# Side-chain swaps in a minibinder against an AIG2-like protein

The target is a bacterial gamma-glutamylcyclotransferase AIG2-like domain-containing protein.

Target sequence: MSSPPPTFSEHLFSYGTLQLEPVQLATFGRKLDGREDAMPGYAMTMLKIDDPEVVATSGKTHHPVVAYTGQSGDRVTGTVFAITPEELQHADDYEVDSYRRDRVVLESGVAAWVYVDATSPRPA

Starting binder sequence: HKSNEELLREIVALMNASDDPRDIQHLAKAMDLLVAALEAKGYRVVVESKMVGGKRHWYIVKVTQ

All structures and binding changes here are computed predictions for each variant, not measurements.

## D23N + K29E

The D23N + K29E change seems to hurt predicted binding badly. In the starting binder, Asp23 rests against target Thr17, while Lys29 lies against target Tyr94 and hydrogen-bonds to the backbone of target Asp93 and Glu95. The mutant cannot be placed reliably on the target. Repulsion between the new glutamate and those acidic residues is plausible, but neither swap is tested alone.

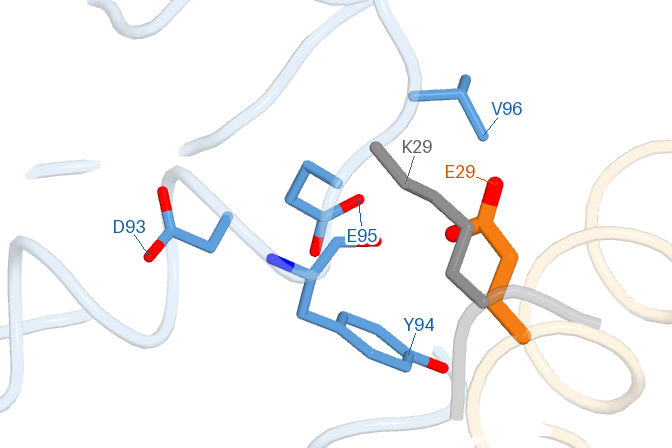
K29E beside target Asp93, Tyr94 and Glu95, with the old side chain gray, the new one orange and target residues blue. Only one of the repeated predictions is pictured each time, with dashes for its possible hydrogen bonds; the text goes by what most predictions agree on, which may be fewer bonds.

## R22T + K41R

Once R22T + K41R is made, the binder is predicted to grip far more loosely than the starting design. Binder Arg22 touches target Tyr99 and forms a salt bridge with target Asp117. Threonine keeps the tyrosine contact and hydrogen-bonds to target His63, but loses the bridge. Binder position 41 makes no lasting contact either way, so R22T is the likelier cause.

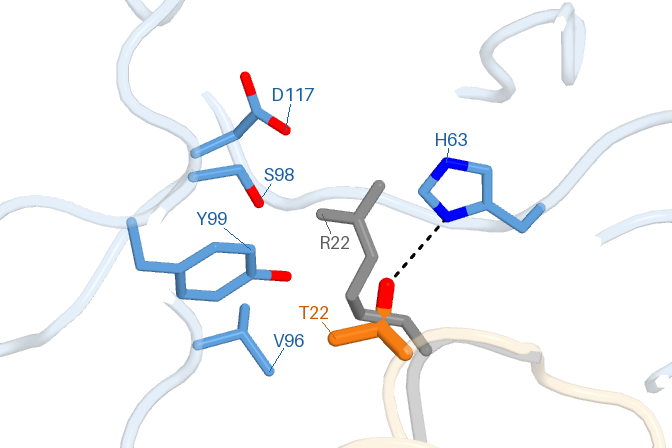
R22T with target His63, Tyr99 and Asp117.

## L7R + D19P

For L7R + D19P, the prediction reads: a severely impaired binder. Originally, binder Leu7 sits against target Pro22 and Leu25, and binder Asp19 against target Lys60. No dependable bound arrangement emerges for the mutant. Arginine may suit the nonpolar patch poorly, or proline may distort the binder's loop.

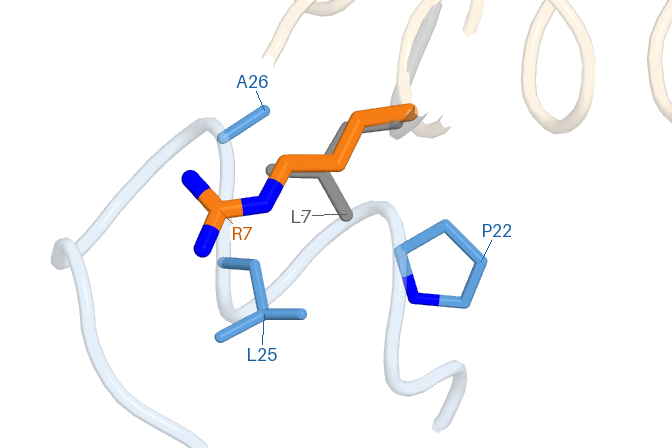
L7R near target Pro22, Leu25 and Ala26.

## L14F + G54P

I'd call L14F + G54P neutral for predicted binding, so the starting design remains the current lead. On the binder's first helix, Phe14 covers target Leu20 and Pro22 as leucine does, suggesting room for a larger hydrophobic group. Binder loop position 54 only grazes the target as either glycine or proline.

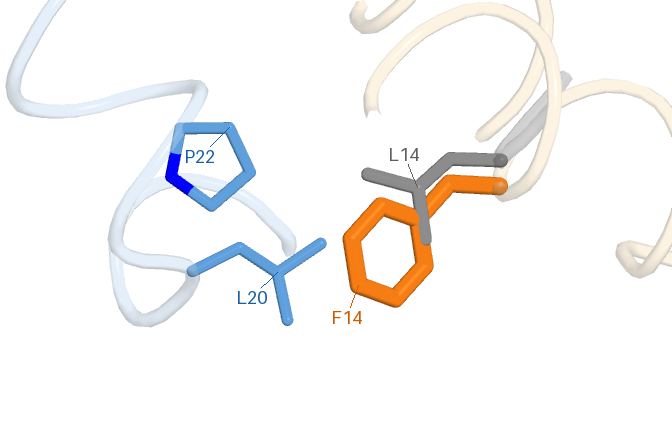
L14F beside target Leu20 and Pro22.

## L33K

The verdict on L33K is improved predicted binding. Leu33, on the binder's second helix, hardly reaches target Ala26 and Thr27. Lysine is longer and ends in an amino group, which hydrogen-bonds to the backbone of target Thr27. That bond probably explains the gain, and this mutant becomes the current lead.

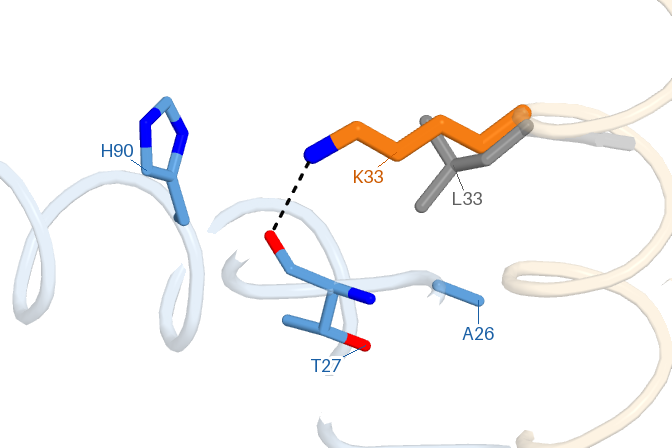
L33K with target Ala26, Thr27 and His90.

## L14V + R22K

With L14V + R22K, modelled binding goes down sharply. Binder Val14, shorter than leucine, loses target Pro22 and only brushes target Leu20. Binder Lys22 retains arginine's contacts with target Ser98 and Tyr99, but not the hydrogen bond to His63 or the salt bridge with Asp117. Both swaps look conservative, yet either could be costly.

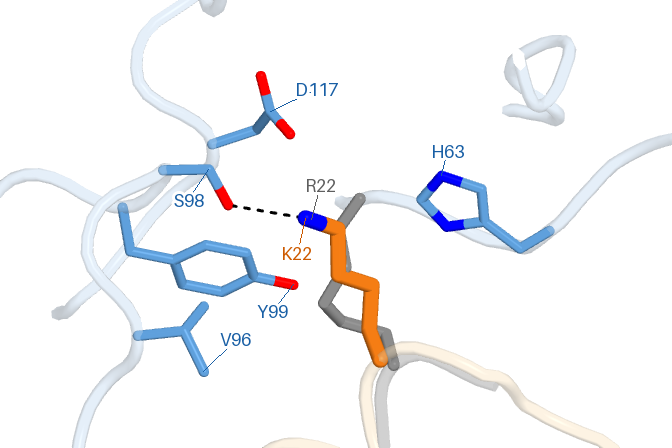
R22K among target His63, Ser98, Tyr99 and Asp117.

## K33S + R56T

The K33S + R56T change appears to do great harm to predicted binding. Binder Ser33 loses lysine's bond to the target Thr27 backbone, presumably for lack of reach. Binder position 56 skims target Thr57 before and after. Elsewhere, binder Arg22 touches target His63 but no longer hydrogen-bonds to it, so the damage may extend beyond one site.

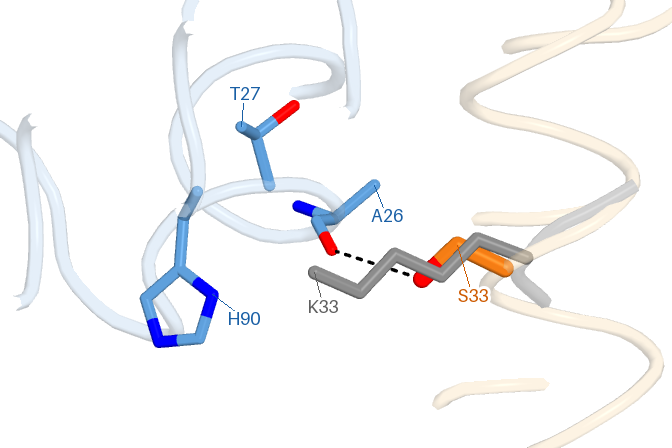
K33S near target Ala26 and Thr27.

## R22H

Once R22H is made, the binder is expected to hold the target more loosely than the current lead does. Binder His22 merely leans on target His63, giving up arginine's hydrogen bonds to target His63 and Ser98, its Tyr99 contact and its Asp117 salt bridge. Binder Pro21 also loses target Lys60. This lone swap suggests that arginine's long, charged side chain matters here.

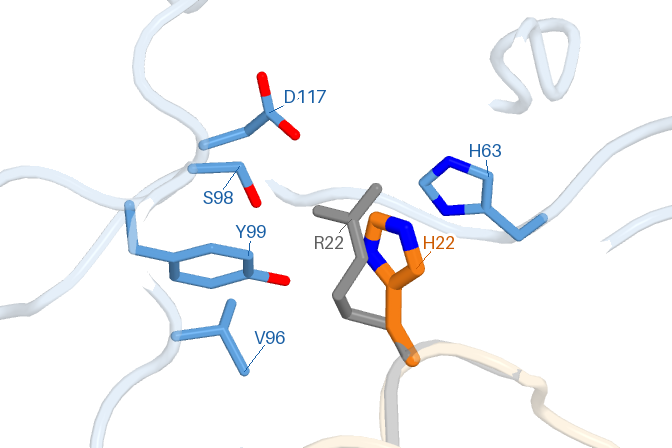
R22H with target His63, Ser98, Tyr99 and Asp117.

## A30S + R56K

For A30S + R56K, the prediction reads: an improved binder. Lys56, on a binder strand, settles against target Thr57 and forms a backbone-to-backbone hydrogen bond, where arginine made only slight contact. Binder Ser30 trades alanine's packing against target Tyr94 for several light touches. Binder Gln25 also gains target Val96, and binder Lys33 bonds to the target Ala26 backbone. The interface may be seating itself better, though neither swap can be credited alone. Both enter the current lead.

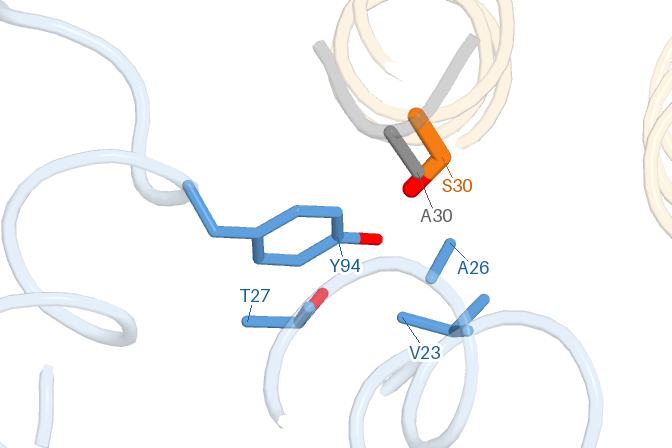
A30S among target Val23, Ala26, Thr27 and Tyr94.

## H26Y

I'd call H26Y a heavy loser for predicted binding. Binder Tyr26 keeps histidine's contacts with target Tyr94, Glu95 and Val96, including the hydrogen bond to Glu95. However, it loses target Tyr99 and the bond to the target Val96 backbone, while binder Arg22 loses its bond to target Ser98. The larger ring probably fits this polar network poorly.

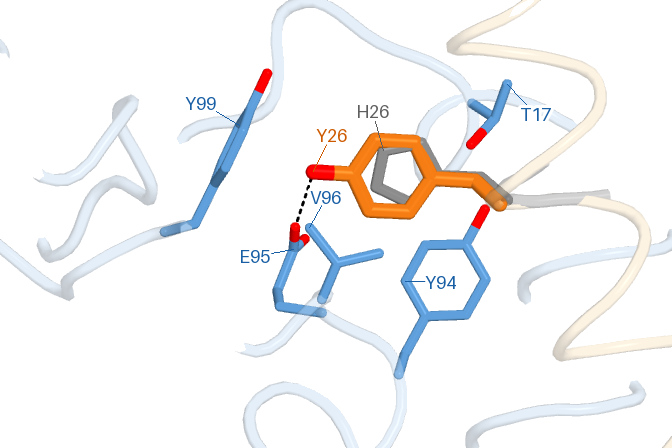
H26Y beside target Tyr94, Glu95, Val96 and Tyr99.

## D19E + K55Y

The verdict on D19E + K55Y is reduced predicted binding. Binder Glu19 forms a salt bridge with target Lys60, which aspartate scarcely reaches, and binder position 55 stays peripheral. But binder Lys56 loses its packing and backbone bond with target Thr57, and binder Pro21 loses target Ser58. One new charge pair apparently cannot offset those losses.

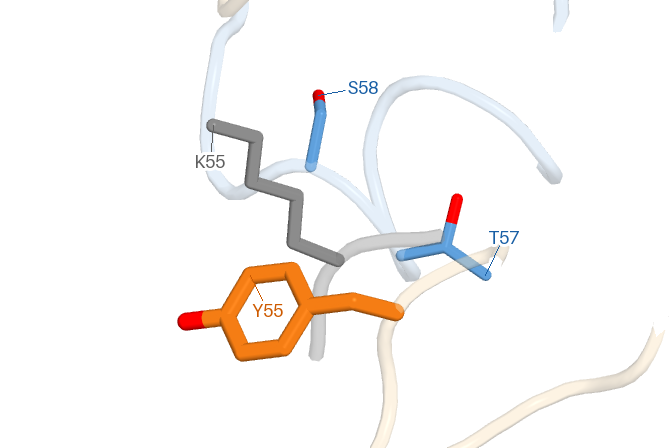
K55Y near target Thr57 and Ser58.

## L14A + Q25H

With L14A + Q25H, computed binding falls steeply. Binder Ala14 gives up most of leucine's contact with target Leu20 and Pro22. Binder His25 exchanges packing against target Val96 for a hydrogen bond to target Asp97. Other contacts shift too: binder Lys2 gains a salt bridge with target Glu21, while binder Ile11 loses target Val23. Poorer hydrophobic coverage is a plausible cause, though Q25H may contribute.

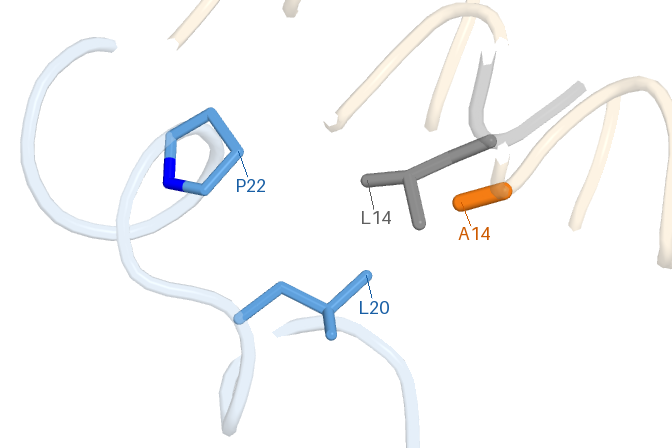
L14A with target Leu20 and Pro22.

## D20N + H26R

The D20N + H26R change seems to help predicted binding. Binder Asn20 rests against target Pro64 just as aspartate does. Binder Arg26 keeps target Tyr94 and Tyr99 and turns histidine's hydrogen bond with target Glu95 into a salt bridge. The gain comes although it loses target Val96 and binder Arg22 loses its bonds to target His63 and Ser98. Both swaps make the binder more positive, which may suit the target's acidic stretch, and both join the current lead.

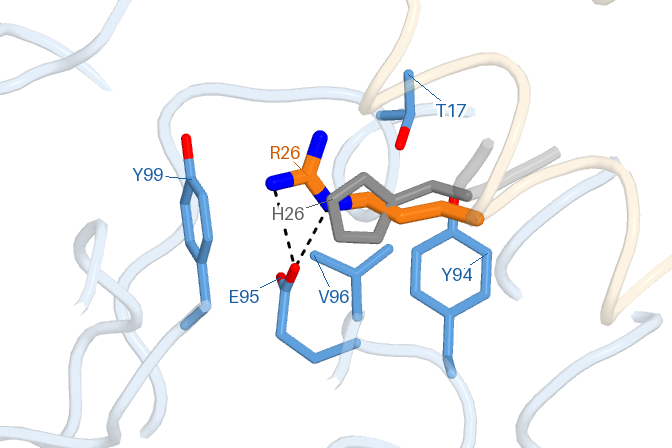
H26R among target Tyr94, Glu95, Val96 and Tyr99.

## P21W + R26W

Once P21W + R26W is made, the modelled grip is looser than the current lead's. Binder Trp21 keeps target Val54 and trades target Ser58 for Thr57. Binder Trp26 reaches target Thr27 and Ala91, but gives up target Tyr99 and the Glu95 salt bridge, which binder Arg22 takes over. The bulky rings may displace their neighbors, since binder Leu14 loses target Pro22 and binder Asn20 loses target Pro64.

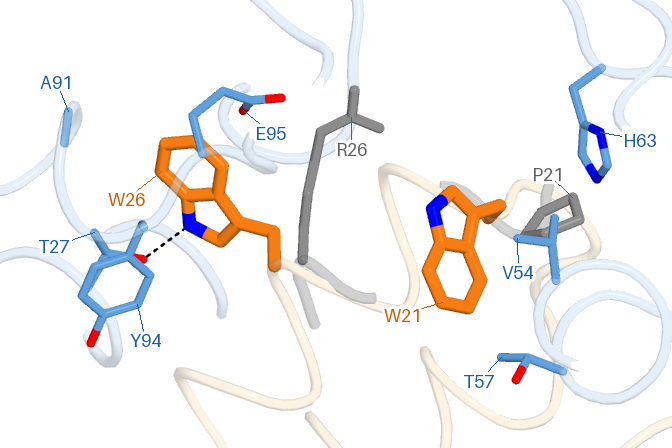
P21W and R26W with target Thr27, Val54, Thr57, Tyr94 and Glu95.

## D19I + L34R

For D19I + L34R, the prediction reads: an impaired binder. Binder Ile19 still touches target Lys60 but cannot complement its charge. Binder Arg34 replaces leucine's packing against target Ala26 with a hydrogen bond to that backbone, while binder Lys33 loses its bond to target Thr27. These costs may outweigh new packing elsewhere, but the contacts do not single out a cause.

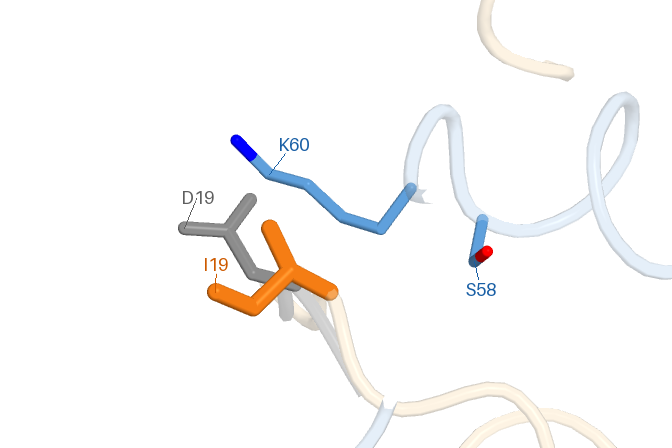
D19I beside target Ser58 and Lys60.

## L14R + L27F

I'd call L14R + L27F a loser for predicted binding. Binder Phe27 meets target Thr17, Leu20 and Val23, whereas leucine only grazes the target in the current lead. Yet binder Arg14 loses target Pro22, binder Ile11 loses target Val23, and binder Lys33 loses its bond to target Thr27. Charge on a nonpolar patch or crowding by the ring could be responsible.

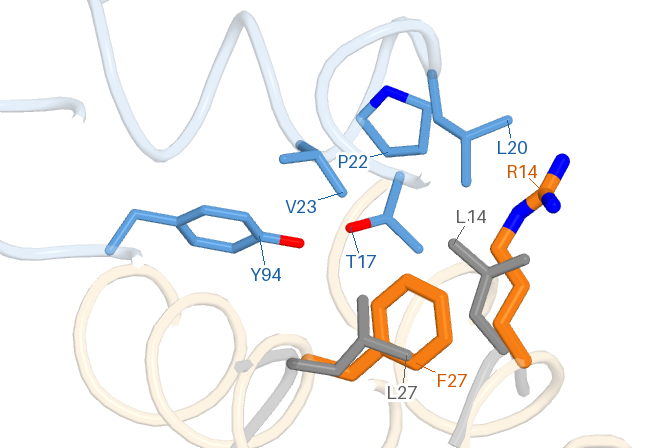
L14R and L27F near target Thr17, Leu20, Pro22 and Val23.

## The best design and what the target favors

The best design carries D20N + H26R + A30S + L33K + R56K and is predicted to bind far better than the start, with a confidently modelled interface.

Final binder sequence: HKSNEELLREIVALMNASDNPRDIQRLAKSMDKLVAALEAKGYRVVVESKMVGGKKHWYIVKVTQ

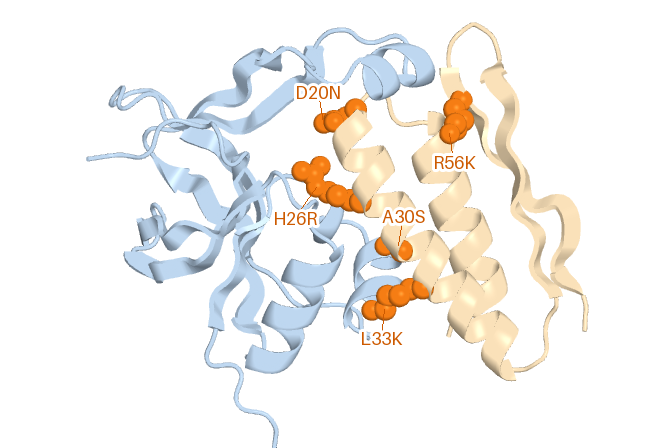
The whole final complex, with the target pale blue, the binder pale orange and side chains that differ from the start as orange spheres.

On the binder's first helix, the predictions favor hydrophobic residues at positions 7, 11 and 14, covering target Leu20, Pro22, Val23 and Leu25. Binder position 14 appears to accept leucine or phenylalanine. Mutants with smaller or charged residues there fare worse, although each carries a second swap.

On the binder's second helix, they favor long, positive side chains: Arg22 beside target His63, Arg26 paired with target Glu95, Lys29 at the backbone of target Asp93 and Glu95, and Lys33 at the backbone of target Thr27. Binder Lys56 adds a backbone bond to target Thr57. Among the retained swaps, only L33K shows its benefit in isolation.

The predictions argue against replacing binder Arg22, putting tyrosine or tryptophan at binder position 26 and, less certainly, making position 29 acidic or shortening position 33. They also favor preserving the interface as a whole, since several mutants gain an attractive contact, shed established ones and fare worse.